User: The target is an HNH endonuclease from Pseudomonadota: MGNRTPDISRIRDLLEYNPETGVFMWKPKPAGHKRASGYISIHIDGVEIKAHRLAWFLVHGEWPQDRIDHINGDPSDNRISNLRDATARINAENQRRAKVTNQAKLLGVTWHAKRGKWQAEISTNGKKKYLGLFESAEEAHLAYLDAKRALHQGCTI

The starting minibinder is: MVSPALIALMYRRHTNVVRRLGRLPSEAQLAETREIRRRGRAGEITAAEFVRLYREWLARLAQ

Backbone model:
């Protein structure tokens, strides 16, 4: 055997020693391992979990219902800011297309000056339905689209 | 019923708050937002109520 004891560098990497108490503690190490695909996997209680999905769960308190993409394309970069669900990617593309093709105000959304918020409304059969006040135009517009989708499903029949 | 698109928007805002905070919410805090999302998906609250409740939760988390 070429080396019967680890060198001091290896020992210092693995252990903390407190000379006052005589106690040794194992140093923490990063969890998980990089797969050939570039994704990080973590094994917990015999279960393999993709680290980006685990990160989502820890931040939001529920498992992602769809795929989680790495925004910068690096599957080992699991900062929460670099993670996006498939729905959020679609929302961003839809908003970009609306700006490019329309270059106009968001449908169903107006500024409510007295309340300092964005108002959402939808018109049907000559009548307006108030949908609420929102802190951002994007929120108001998504509420309008939700109402429009629900109305289309109900009205066309 | 609150669409997946509006829920995804609120996830993005949730992510931004947690990132700035630099620590994970507690299990009790996460249970509260999970209930807000459940009620939104189930149609028990309006889109306006869903967004308001979630923003209020995010404000409390950030303080």

All structures and binding effects here are computed, with none tested by experiment.

What's the verdict on the binder replacements Y11I/V51W?

Advisor: Unfavourable, with weaker predicted binding than the starting design, which remains the reference. I11 still touches target W56 and H60 but loses tyrosine's hydrogen bonds to H60 and E62. W51 leaves target F134 and E139 for L142, and the binder shifts, losing hydrogen bonds near its N-terminus.

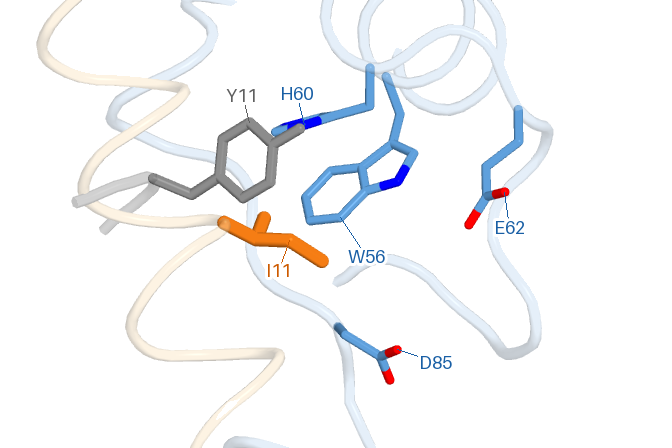
Y11I, with the old side chain gray, the new one orange, and target W56, H60, E62 and D85 blue. These views use one predicted model apiece and draw its polar contacts as dashes; the description keeps to bonds found in a majority of the models.

User: Say whether S3Y/T15I hurts or helps binding.

Advisor: It helps in the prediction and becomes the reference. In helix 1, I15 trades threonine's hydrogen bond to target H60 for nonpolar contact and still meets I80, which may suit this hydrophobic patch. Y3 rests against target D146 instead of hydrogen bonding to it. Either replacement could be responsible.

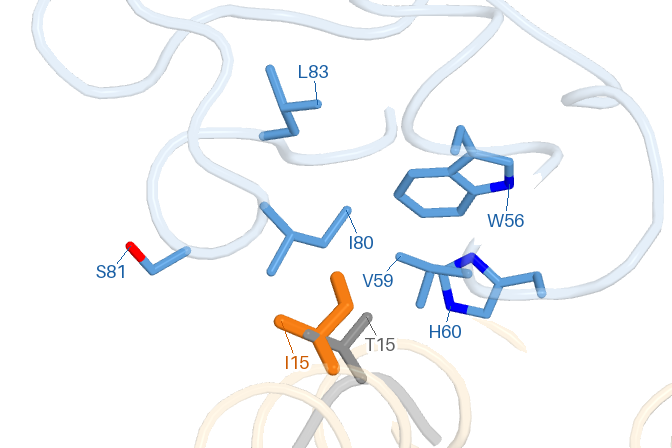
T15I beside target W56, H60 and I80.

User: Describe the change in predicted affinity from L9E/R34Q.

Advisor: Predicted affinity falls sharply. E9 loses leucine's contact with target E139 and brings a negative charge near that acidic residue, probably causing repulsion. Q34 keeps the hydrogen bond to target G61's backbone but no longer touches E62.

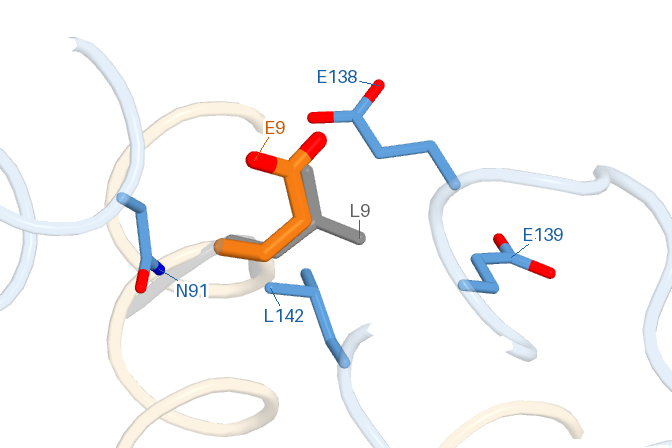
L9E near target E138, E139 and L142.

User: How does the A8Q/R41D mutant compare with the reference?

Advisor: It matches the reference closely in predicted affinity and is not carried forward. Q8 adds hydrogen bonds to target D85 and T87, while D41 gives up arginine's salt bridge to target E62. The gains and losses may cancel.

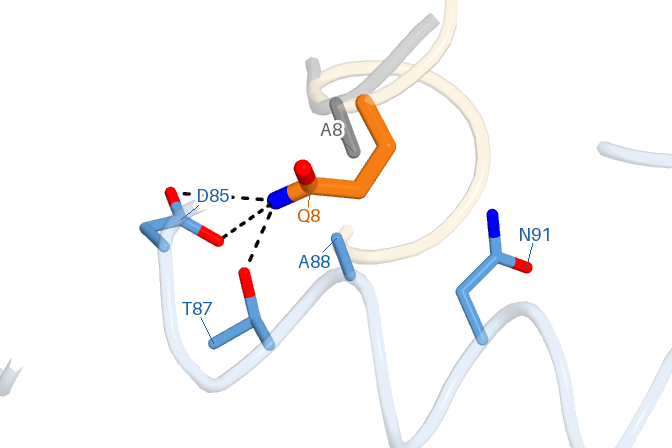
A8Q beside target D85, T87 and A88.

User: Does the Y3S/Y11L mutant lose affinity?

Advisor: Yes, the predicted loss is large. S3 recovers its original hydrogen bonds to target D146, although binder P4 and A5 lose their contacts there. L11 stays against target W56 and H60 but, like isoleucine, cannot hydrogen bond to E62, which may contribute.

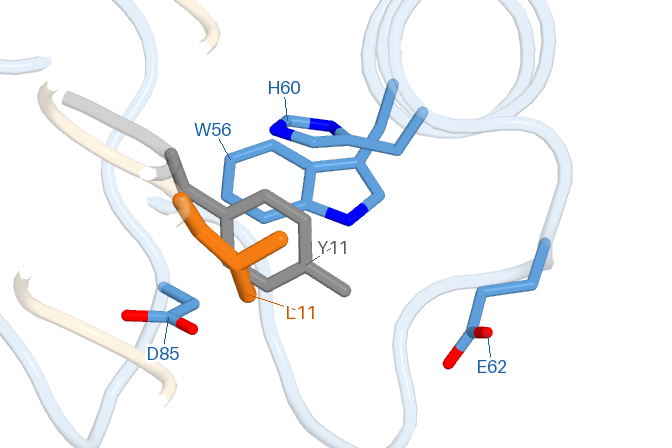
Y11L with target W56, H60 and E62.

User: What's the verdict on Y11K/R19M?

Advisor: Favourable: predicted binding improves, and this mutant becomes the reference. K11 gives up contact with target W56 but forms a salt bridge with E62, suggesting that engaging this carboxylate matters more than having a ring. M19 keeps contact with target S81 and also reaches the hydrophobic I80, so it may share the credit.

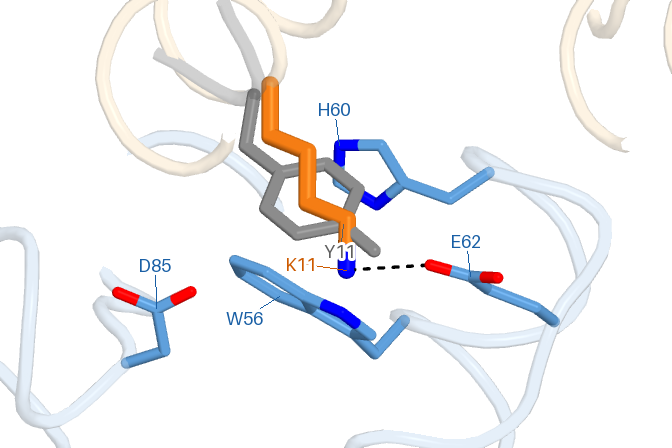
Y11K among target W56, H60, E62 and D85.

User: Does A5Y/P25L hurt or help?

Advisor: It hurts predicted binding badly. Y5 reaches target L145 and N94 but loses alanine's backbone hydrogen bond to N91, and binder R12 loses its bond to target L83. The ring may be too bulky for helix 1 to sit properly. Binder position 25 only grazes target V59 either way.

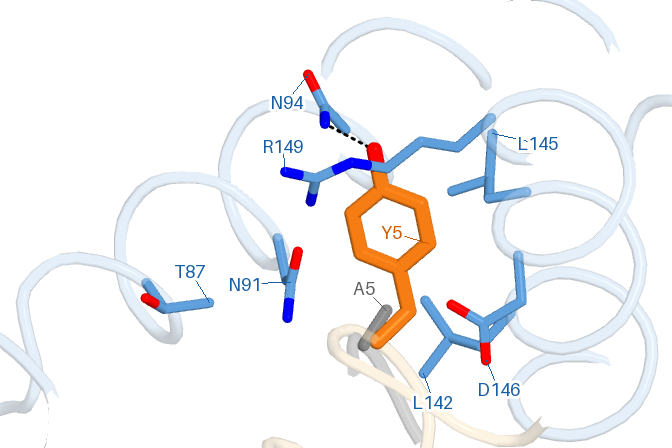
A5Y near target N91, N94, L142, L145 and D146.

User: How does predicted affinity change with R34S/R41L?

Advisor: It falls. Helix 2 loses the hydrogen bond from R34 to target G61's backbone and the salt bridge from R41 to target E62. Serine is probably too short to substitute, and leucine has no charge.

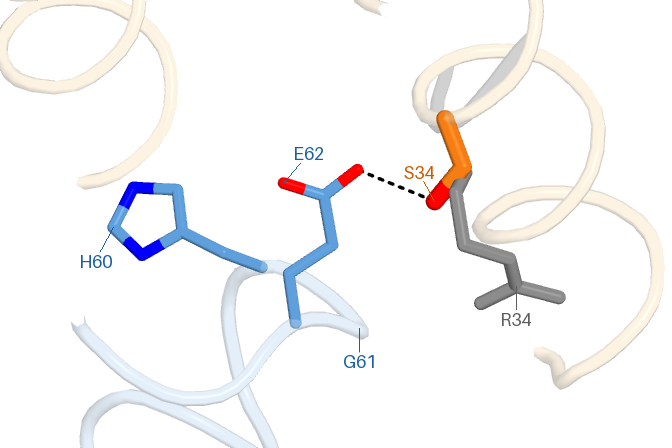
R34S beside target H60, G61 and E62.

User: How does L6V/I15F compare with the reference?

Advisor: It falls far short in predicted binding. In the reference, L6 meets target E139, L142 and A143, while I15 nestles against target W56, H60 and I80. The mutant cannot be placed reliably, so its contacts offer no explanation, though phenylalanine might crowd the patch.

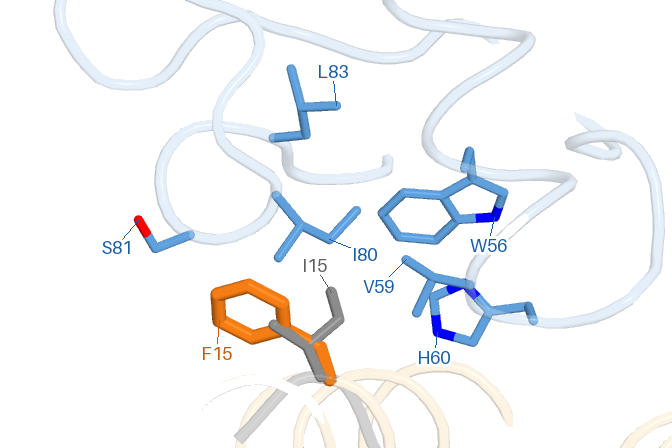
I15F, laid onto the reference pose, near target W56, H60 and I80.

User: Does M1F/A47E lose affinity?

Advisor: Yes, predicted affinity is lost. E47 exchanges alanine's contact with target F134 for a hydrogen bond to H141. The binder shifts and sheds contacts with target N91 and D146, perhaps outweighing the new bond. M1 only brushes the target, and F1 finds no lasting partner.

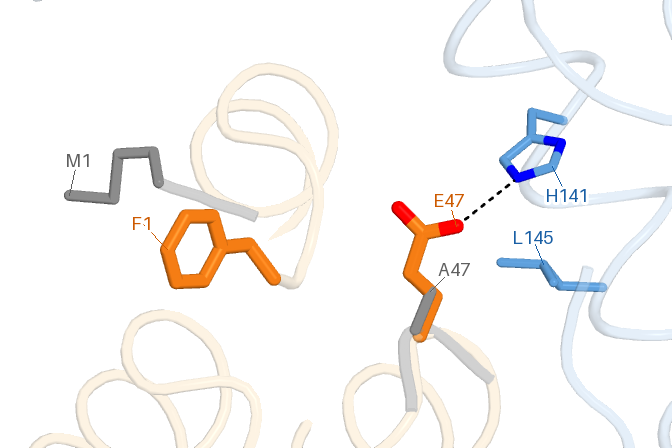
A47E/M1F, with the old binder laid onto the new pose, and target H141 and L145.

User: What's the verdict on R12W/P25L?

Advisor: Unfavourable, with weaker modelled binding. R12 hydrogen bonds to the backbone of target L83, whereas W12 merely skims that surface. Binder position 25 has little contact to lose, so the missing arginine is the likelier cause, though it is not tested alone.

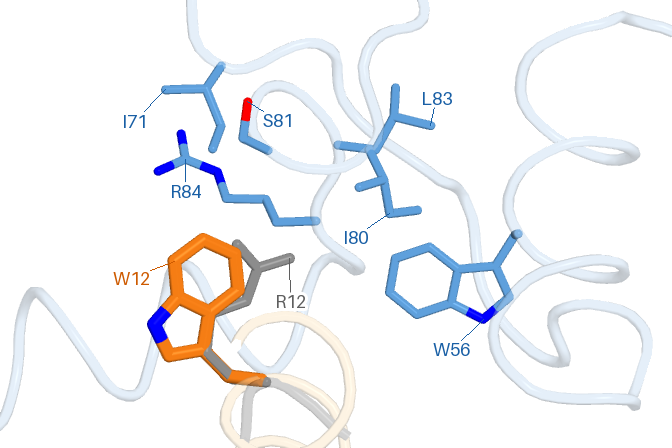
R12W near target I80, S81, L83 and R84.

User: Say whether A47W/V51F hurts or helps.

Advisor: It hurts considerably in the prediction. W47 adds target L131 and A143 to alanine's contact with F134, and F51 keeps valine's partners, target F134 and E139. However, binder A5, L6 and A48 lose contacts, so extra bulk on helix 3 may prop neighbouring residues away.

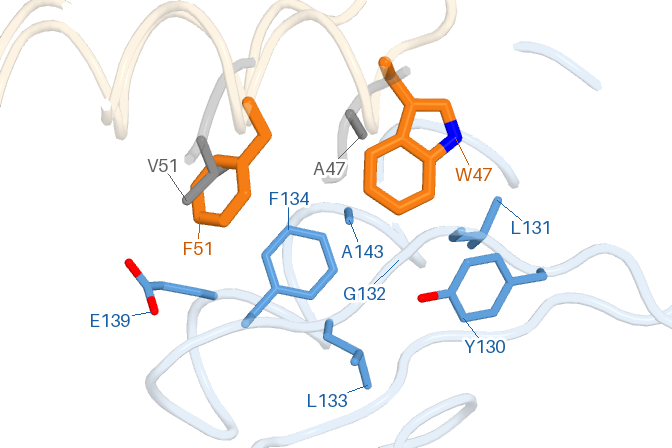
A47W/V51F beside target L131, F134, E139 and A143.

User: Describe the change in predicted affinity from P4A/T33V.

Advisor: Predicted affinity rises, making this the reference. Where P4 simply touches target D146, A4 makes a backbone hydrogen bond to it, plausibly because alanine has the amide hydrogen that proline lacks. Binder R12 also gains contact with target A88. V33, like threonine, hardly reaches target H60, but a contribution from it cannot be excluded.

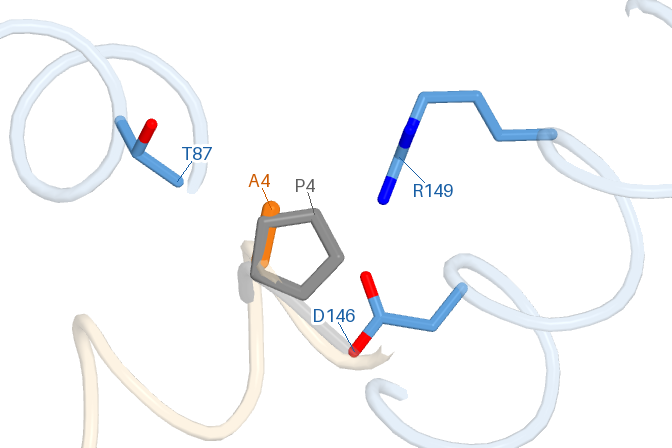
P4A with target T87, D146 and R149.

User: How does K11Q/R55P compare with that reference?

Advisor: It falls far short in predicted affinity. Q11 touches target W56 and H60 but lacks the salt bridge to E62. P55 loses arginine's bridge to target E139 and may distort helix 3. Backbone hydrogen bonds from binder A4 and A5 also disappear.

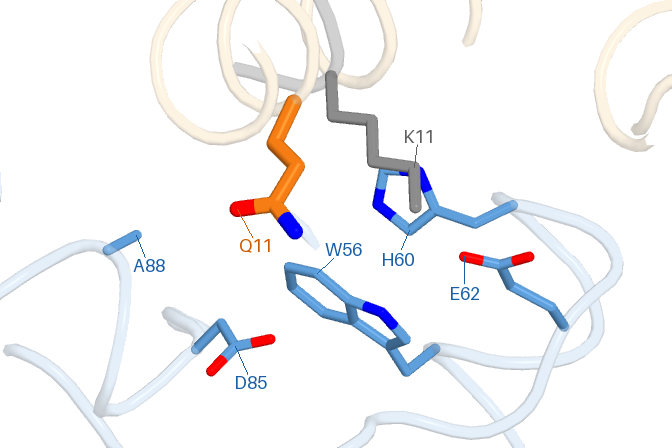
K11Q near target W56, H60 and E62.

User: Does Y3K/L9F lose affinity?

Advisor: Yes, a large loss is predicted. L9 lies against target E139 and L142, whereas F9 makes no stable contact, and binder A4 and A5 lose backbone hydrogen bonds. The ring may not fit where leucine does. Binder position 3 has little contact before or after.

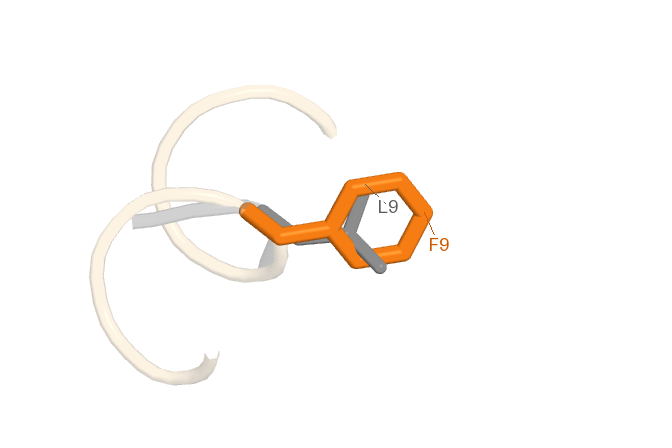
L9F, with the old binder laid onto the new pose and no target residue near enough to draw.

User: What's the verdict on A4E/A5E?

Advisor: Very unfavourable, with much weaker predicted binding. E5 still touches target L142, but the alanines' backbone hydrogen bonds to target D146 and N91 are gone. The new carboxylates probably repel D146 from the start of helix 1.

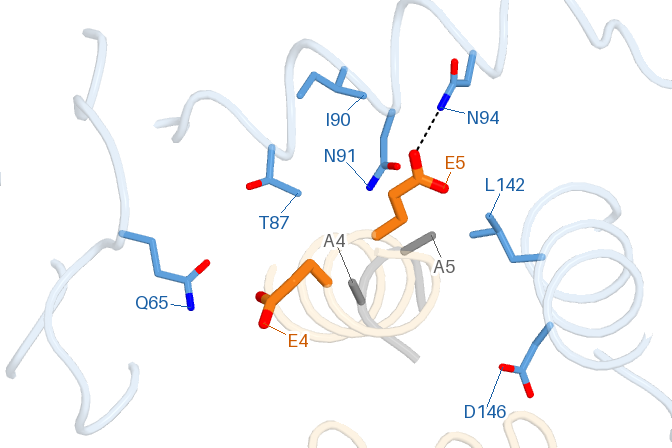
A4E/A5E among target T87, N91, L142 and D146.

User: Does I15A/R55Y hurt or help?

Advisor: It hurts predicted binding greatly. A15 appears too small to fill isoleucine's place against target W56, H60 and I80. Y55 replaces the salt bridge to target E139 with a hydrogen bond, so both replacements may cost something.

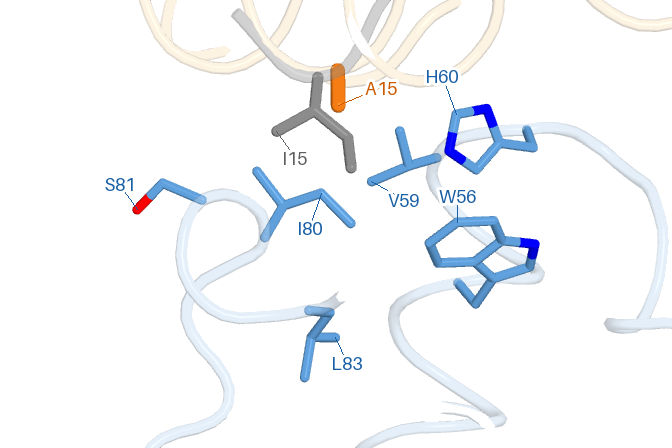
I15A beside target W56, H60 and I80.

User: What happens to predicted affinity with A5G/R37S?

Advisor: It drops steeply. G5 keeps its backbone bond to target D146 but loses N91 and L142, and glycine may loosen the helix. S37 loses both arginine's hydrogen bond to target H60's backbone and its salt bridge to E62.

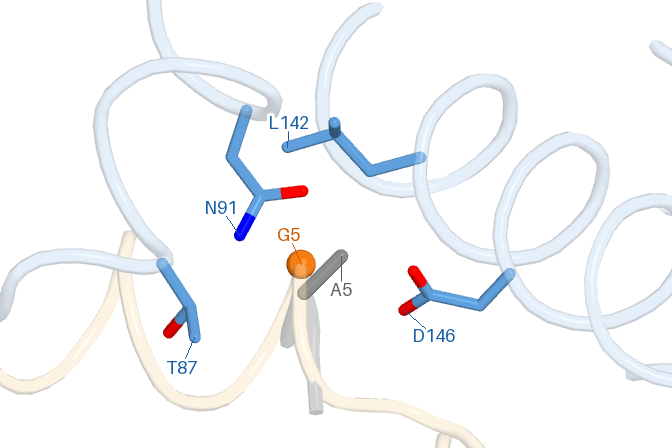
A5G near target N91, L142 and D146.

User: How does K11T/H14L compare with the reference?

Advisor: It falls far below it in modelled binding. T11 touches target W56 and H60 without lysine's salt bridge to E62. L14 stays against target V59 but cannot make histidine's hydrogen bonds to V59 and H60. Nonpolar contact seems a poor substitute here.

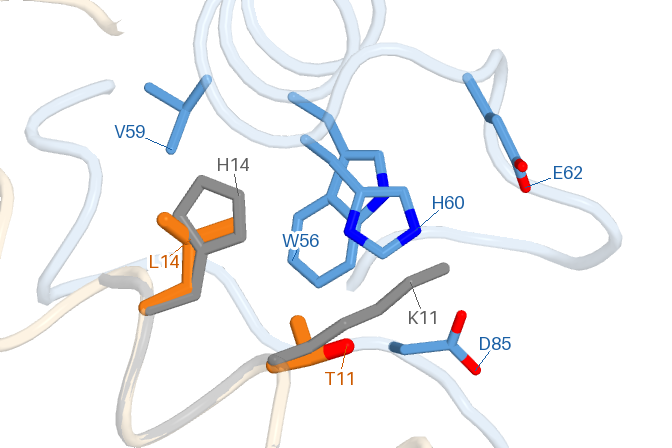
K11T/H14L with target W56, V59, H60 and E62.

User: Which design is best overall?

Advisor: The mutant carrying S3Y/P4A/Y11K/T15I/R19M/T33V, which has a confidently modelled interface and far better predicted binding than the start.

Its sequence is: MVYAALIALMKRRHINVVMRLGRLPSEAQLAEVREIRRRGRAGEITAAEFVRLYREWLARLAQ

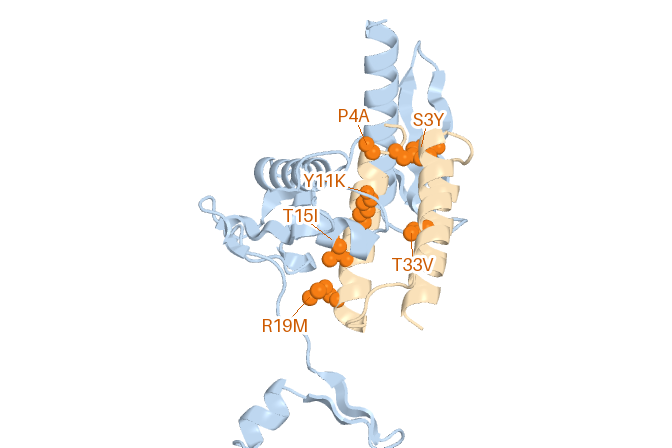
The final complex, with the target pale blue, the binder pale orange and side chains that differ from the start as orange spheres.

User: What does this target want from a binder?

Advisor: Because the replacements come in pairs, individual preferences are inferences. The predictions favour small, uncharged residues at the start of helix 1, where A4 and A5 let the backbone hydrogen bond to target D146 and N91. They also favour medium-sized aliphatic side chains: L6 and L9 against target L142, and I15 against target W56, H60 and I80, with M19 alongside.

Positive charge suits the acidic surface. Binder K11, R37 and R41 pair with target E62, and binder R13 and R55 with target E139. Binder R12, H14, R34 and R37 supply hydrogen bonds to the target's backbone.

The predictions disfavour removing those polar partners or placing glutamate at binder positions 4, 5, 9 or 47. Mutants with aromatic rings at 5, 9, 12, 15, 47 or 51 also fare poorly, even when the rings add contacts, as do those that shrink position 5 to glycine or 15 to alanine.